The target is a bacterial polymer-forming cytoskeletal protein.

Target sequence: MFRKKRSGGLTFIAQGTKFTGETEFSAEALIAGELFGKVSSSSNITIEQGGLIDGKLHCAELRVSGTFRGKLTCEKLNITSTGLVDGEVNCQSMEIFEGGQFIGMRVRDDIAFLPSNSAPKQERSKSAKEETIEDAELSMS

Starting nanobody, numbered sequentially: QVQLVETGGGLVQPGGSLRLSCTASGFTVEDNNMTWYRQAPGKQRELVAVIAGGSGDTNYTDSVRGRFTISRDNTKNMVYLQMNSLKPEDTAVYYCNVVMSNSWGQGTQVTVSS

This is the structural model for those sequences.
């Protein structure tokens, strides 16, 4: 029952390839080259050592042994011992192996119940309104 | 249970050849994207070659292109790596795996030395 069909193919982007633009993968992809811009996939992506994705990435699962920079949305992020992720990450789960690096912030769409997300917005809005347009915007939340 | 057993490594002189074998159980190699990786002493595991599930299309890293050939035998559920024109920098433990898997076999040692 488990994994009874995986024949959706594989795209390999070789070392030395540099592409700028909008890329869409429908199969698993292994990236040893450099992709700049918007990258999307309905499947999994692996950035191999020496590989780079720089820009906005949306995929199911991302494994990083090379470098990702920019904004990432995925279900699962795995940063291997050689991997570097630099930027903003929205994912359901993240696993970082020893040596892997994450520089930036992890954002979560469902953290509205956390005080830090609500508190800074409320306090700043109220504080900013007290100078000129004090009460008119008190309840603009 | 998914298992991968690598064999066929050994000691060979520069310029020589070896054929590595990967016996897979618990899944079908024809239906999966299969890889060979290698790890040299003191270095990280790196991709060597891939063979796509279904189509069987192959690709290689630049350092081995033209020297190594990945293939599979769907009847025996095996993957192979034919290594020709071996160089000392090819010395490593070689592993096969399914793309995205974190389950590694023992690997097989290849040593290229004069």
């Amino acid at each position: 029952m488990f994994r009874k069909k995986r024949s959706g193919g594989l795209t390999f982007i070789a070392q030395g390839t540099k592409f700028t633009g909008e890329t869409e993968f429908s199969a698993e992809a292994l990236i040893a080259g450099e992709l700049f811009g918007k990258v999307s996939s309905s499947s999994n992506i692996t950035i191999e050592q020496g590989g780079l994705i720089d820009g906005k990435l949306h995929c199911a699962e991302l494994r990083v042994s090379g470098t990702f920079r920019g904004k990432l949305t995925c279900e699962k992020l795995n940063i291997t011992s050689t991997g570097l992720v630099d930027g903003e990450v929205n994912c359901q789960s993240m696993e970082i192996f020893e040596g892997g690096q994450f520089i930036g912030m992890r954002v979560r769409d469902d953290i509205a119940f956390l005080p830090s997300n609500s508190a800074p917005k409320q306090e700043r809005s109220k504080s900013a309104k007290e100078e000129t347009i004090e009460d008119a915007e008190l309840s603009m939340s | 249970q998914v298992q991968l057993v690598e064999t066929g490594g050994g000691l060979v002189q520069p310029g020589g050849s070896l054929r590595l074998s990967c016996t897979a159980s618990g899944f079908t190699v024809e239906d999966n994207n299969m890889t060979w990786y290698r790890q040299a002493p003191g270095k990280q595991r790196e991709l060597v070659a891939v063979i796509a599930g279904g189509s069987g299309d192959t690709n290689y890293t630049d350092s081995v292109r033209g020297r190594f050939t990945i293939s599979r035998d769907n009847t025996k559920n095996m993957v192979y790596l034919q290594m020709n024109s071996l160089k000392p920098e090819d010395t490593a433990v070689y592993y096969c795996n399914v793309v995205m898997s974190n389950s590694w076999g023992q690997g097989t040692q290849v040593t290229v030395s004069s």

All structures and changes in binding described here come from computation, not from experiment.

Round 1 tries V99I/N102G, which ranks lower than the starting nanobody, the initial template. The binder's Ile99 rests against target Leu30 as Val99 does, but Gly102 only grazes target Arg63, to which Asn102 makes a hydrogen bond. Losing that bond in CDR3 is a plausible cost, though the edits are not tested separately.

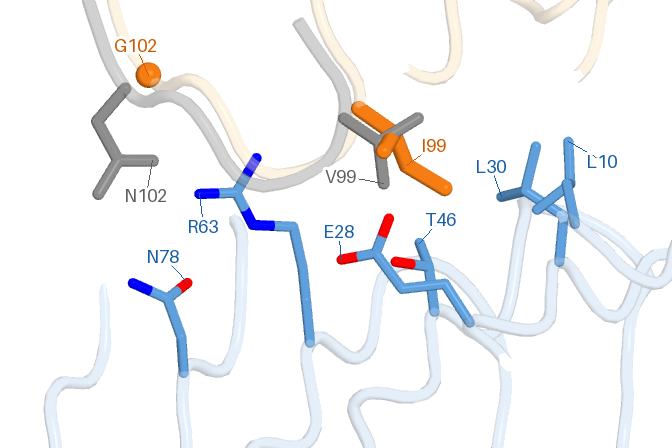
V99I/N102G is shown with old side chains in gray, new ones in orange, and target Leu10, Leu30, Thr46 and Arg63 among the residues in blue. In every panel, a dashed line is a polar contact in that particular model; the description keeps to bonds found in a majority of the models.

In round 2, N32G/N33R is predicted to bind far worse. In the template's CDR1, Asn32 has no stable contact, while Asn33 lies against target Leu10 and hydrogen-bonds to Glu28 and the Gly9 backbone. Arginine could in principle pair with a glutamate, but may be too long here. The variant cannot be placed reliably, so this remains an inference.

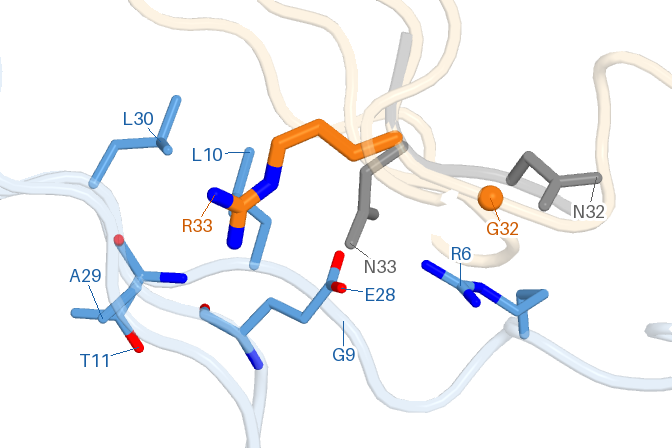
N32G/N33R is laid onto the template's pose near target Gly9, Leu10 and Glu28.

Round 3, G53L/S101H, is strongly disfavored by the calculation. The binder's Gly53 sits just within reach of target Gly9, and Ser101 hydrogen-bonds through its backbone to target Arg63. Leucine may crowd a close approach that glycine allows, but the variant's position is too uncertain to blame either edit.

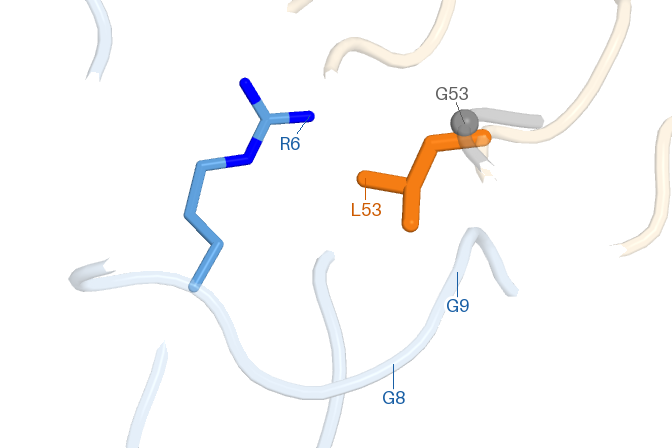
G53L is shown beside target Arg6, Gly8 and Gly9.

With N33V/S101D, round 4 ranks far lower. Valine lacks the amide that binder Asn33 offers to target Gly9 and Glu28. Aspartate near target Arg63 looks complementary in charge, yet the pair yields no dependable binding mode.

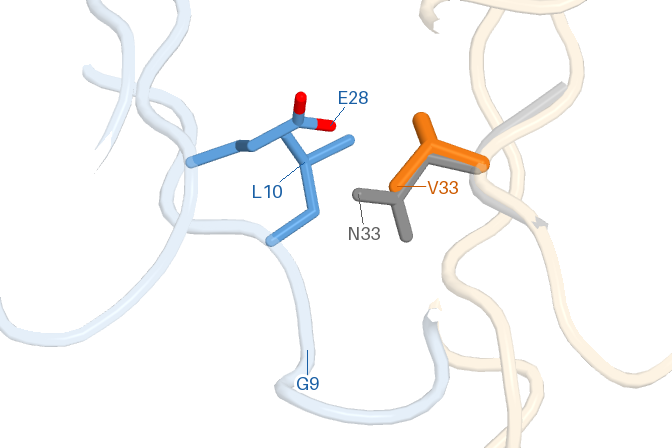
N33V is superimposed on the template's pose with target Gly9, Leu10 and Glu28.

Round 5 introduces N59V/S101G and underperforms in silico. Binder residue 59 still leans on target Phe12, and Gly101 retains the backbone hydrogen bond to target Arg63, so the contacts do not explain the drop. Extra CDR3 flexibility from glycine is one possibility.

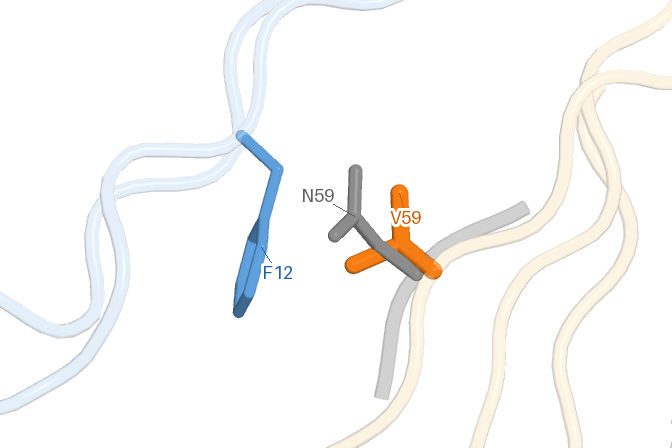
N59V is shown next to target Phe12.

T35F/M100T, in round 6, ranks much worse. The template's Met100 stretches across target Asn44, Glu61 and Arg63, a span that short, branched threonine probably cannot cover. Binder Thr35 only brushes target Leu30, but that need not mean there is room for a phenyl ring. The variant's own contacts cannot be assigned with confidence.

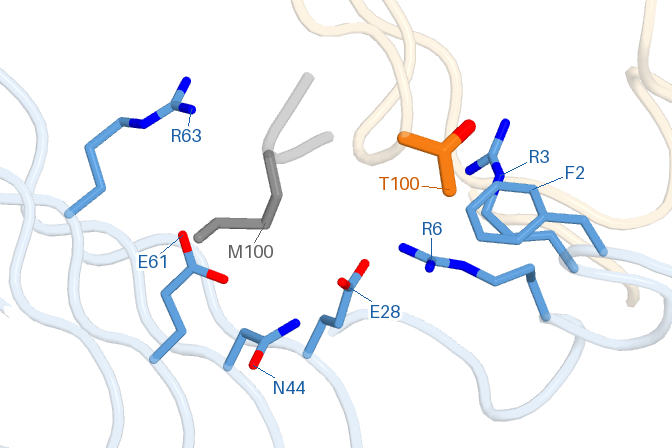
M100T is laid onto the template's pose near target Asn44, Glu61 and Arg63.

In round 7, the calculation heavily disfavors V99W/M100H. The binder's Val99 against target Leu30 becomes a bulky indole, and its flexible Met100 becomes a polar ring. No reliable placement emerges, perhaps because rigid rings fit poorly where aliphatic side chains meet the target's strands.

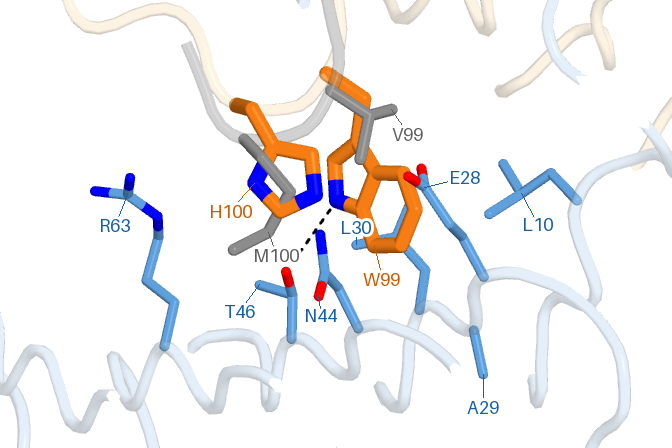
V99W/M100H is shown with target Leu10, Leu30, Asn44, Thr46 and Arg63.

Round 8 brings T35S/A52Q, which is predicted to bind worse. The template's Ala52 sits against target Leu10, where a longer, polar glutamine may be hard to accommodate. Serine also removes a methyl group from a residue at the edge of target Leu30. How this variant docks is uncertain, so both explanations are tentative.

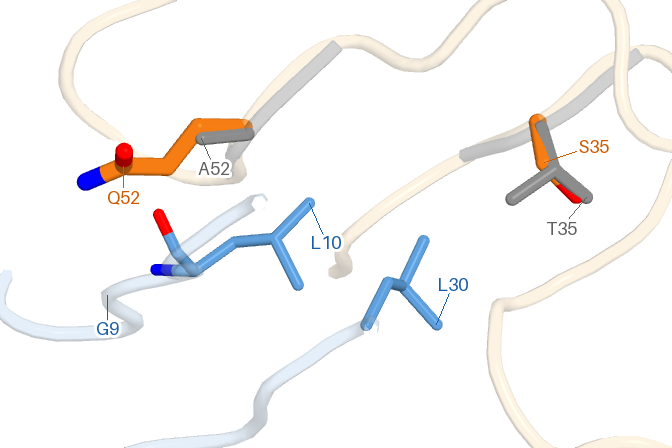
T35S/A52Q is shown alongside target Gly9, Leu10 and Leu30.

Round 9, N33E/N102Y, underperforms badly in silico. Glutamate at binder position 33 would put a negative charge beside target Glu28, and tyrosine replaces the asparagine bonded to target Arg63. Again the binding geometry is unresolved. Arginine, valine and glutamate at 33 all accompany large losses, suggesting a need for asparagine's small, neutral amide, although each comes with another edit.

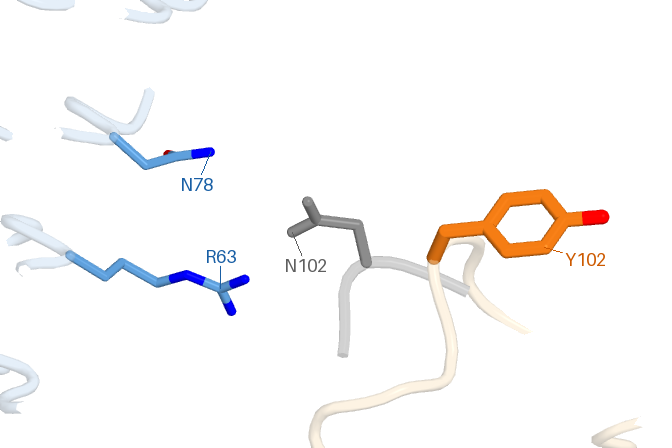
N102Y is overlaid on the template's pose beside target Arg63 and Asn78.

Round 10 tries V99I/N102T, which ranks higher and becomes the template. The binder's Ile99 now reaches target Leu10 and Thr46 as well as Leu30, and Thr102 trades the hydrogen bond to target Arg63 for contact with Phe97. Elsewhere, binder Tyr37 gains a hydrogen bond to target Arg63, and binder Gly53 bonds backbone to backbone with target Gly9. The binder's Met100 picks up target Ile45 while losing its backbone bond to Arg63.

This variant differs from that of round 1 only at position 102, so alongside Ile99, threonine is favored over glycine. Its methyl group may suit the aromatic ring, and its branching may steady the loop. Whether Ile99 helps by itself is untested.

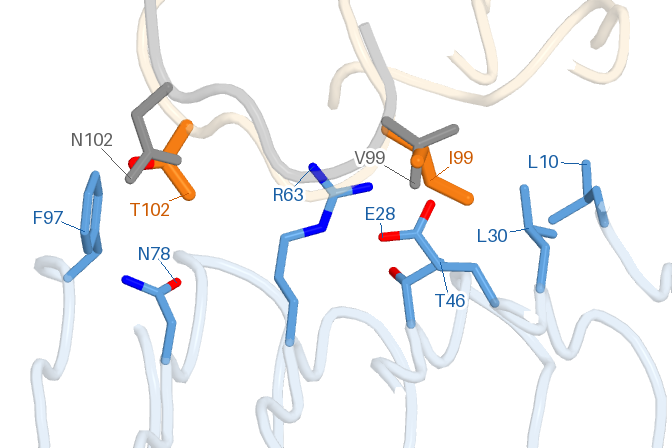
V99I/N102T is shown with target Leu10, Leu30, Thr46, Arg63 and Phe97.

In round 11, M100S/T102D ranks far below the new template. Serine is probably too small to replace binder Met100 across target Asn44, Ile45, Thr46, Glu61 and Arg63, and aspartate puts a charge where binder Thr102 meets target Phe97. Lost nonpolar contact is a likely cause, though there is no trustworthy model of the complex to confirm it.

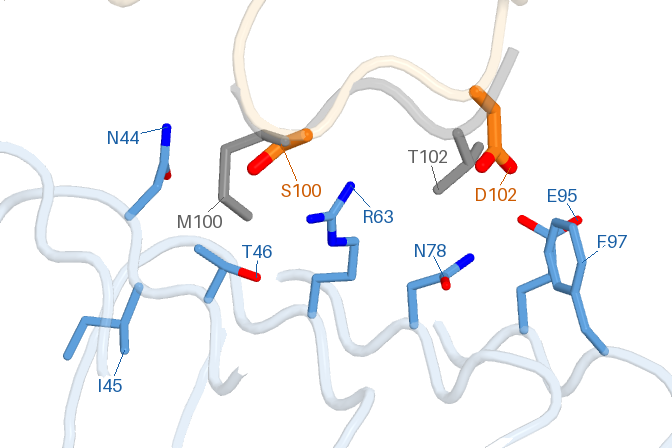
M100S/T102D is laid onto the template's pose near target Asn44, Ile45, Thr46, Arg63 and Phe97.

For round 12, N33V/S101I is predicted to bind much worse. As in round 4, valine cannot reproduce the side-chain hydrogen bonding of binder Asn33, and the variant finds no clear position. Isoleucine at 101 might also disturb the backbone bond to target Arg63.

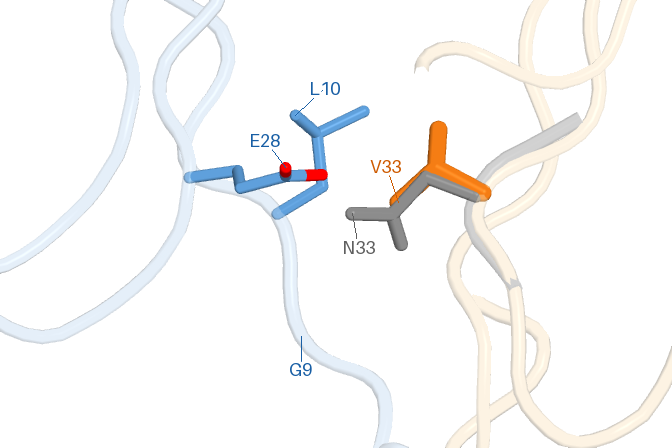
N33V is set onto the template's pose beside target Gly9, Leu10 and Glu28.

Round 13 pairs M100L/S101M and ranks far worse. Leucine keeps binder position 100 hydrophobic, but is branched and shorter than methionine, so shape may matter as much as polarity. Added bulk at 101, whose backbone bonds to target Arg63 in the template, could equally be responsible. The placement is too doubtful to decide.

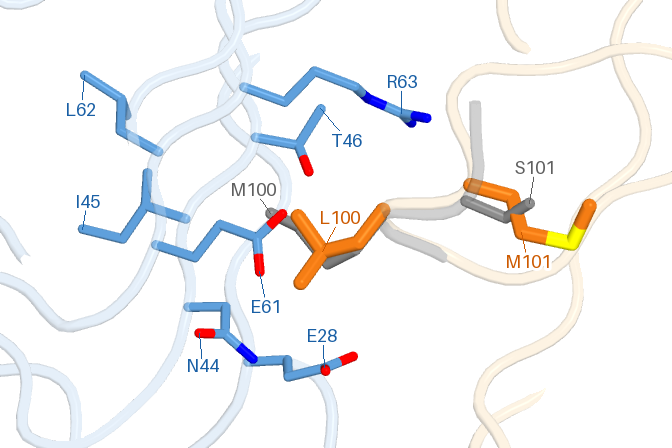
M100L/S101M is shown with target Asn44, Ile45, Thr46, Glu61 and Arg63.

F27I/S55D, in round 14, is favored by the calculation, and both edits join the template. Neither binder position, 27 in CDR1 or 55 in CDR2, touches the target consistently before or after, so direct contacts do not explain the gain. An effect on loop shape or overall charge is conceivable.

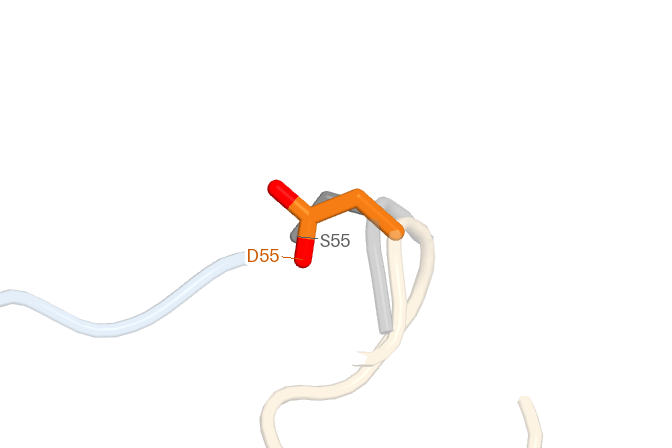
S55D is shown with no target residue close enough to be drawn.

Round 15 makes T28N/E30P and ranks about level with the template, which is kept. Binder position 28 has no lasting contact with either side chain. Proline removes the salt bridge between binder Glu30 and target Arg3, which suggests that this pairing contributes little, unless the edits offset each other.

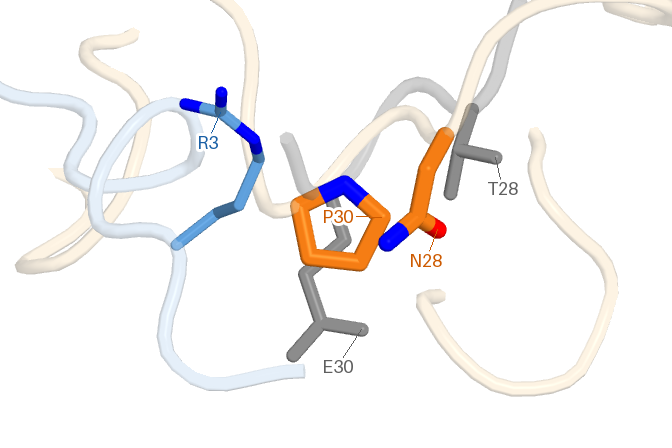
T28N/E30P is shown near target Arg3.

The best design overall carries F27I/S55D/V99I/N102T. It is predicted to bind far better than the starting nanobody, with moderate confidence in the modelled interface.

Final sequence: QVQLVETGGGLVQPGGSLRLSCTASGITVEDNNMTWYRQAPGKQRELVAVIAGGDGDTNYTDSVRGRFTISRDNTKNMVYLQMNSLKPEDTAVYYCNVIMSTSWGQGTQVTVSS

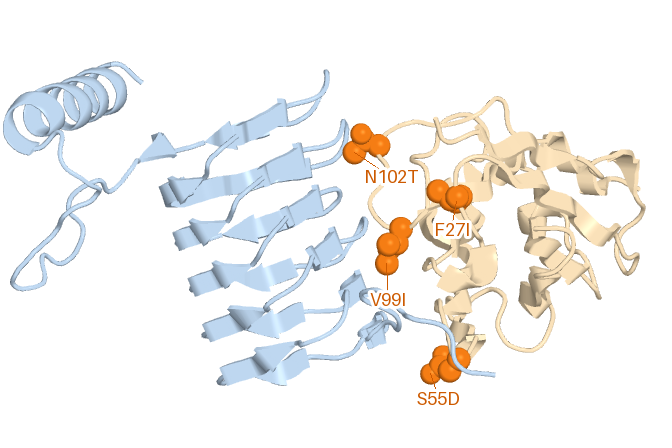
The final complex is shown with the target in pale blue, the binder in pale orange and the F27I/S55D/V99I/N102T side chains as orange spheres.

The predictions favor a binder that covers target Leu10, Phe12 and Leu30 with medium-sized aliphatic side chains, here Leu47, Val50 and Ile99, with binder Asn59 also against Phe12. In CDR3 they favor long, flexible Met100 across the target's strands, Ser101 with its backbone bonded to target Arg63, and compact Thr102 against target Arg63 and Phe97. The binder's polar anchors are Asn33, bonded to target Gly9 and Glu28, framework Tyr37, bonded to target Glu48 and Arg63, and Gly53, whose backbone meets that of target Gly9. Ile27 and Asp55 are favored as a pair, without an evident contact.

The predictions argue against replacing the binder's Asn33, Met100 or Ser101, adding large side chains at 35, 52 or 53, and placing tryptophan at 99 or glycine, tyrosine or aspartate at 102. Each warning rests on paired edits, so the firmest are those that recur with different partners, at positions 33, 100 and 101.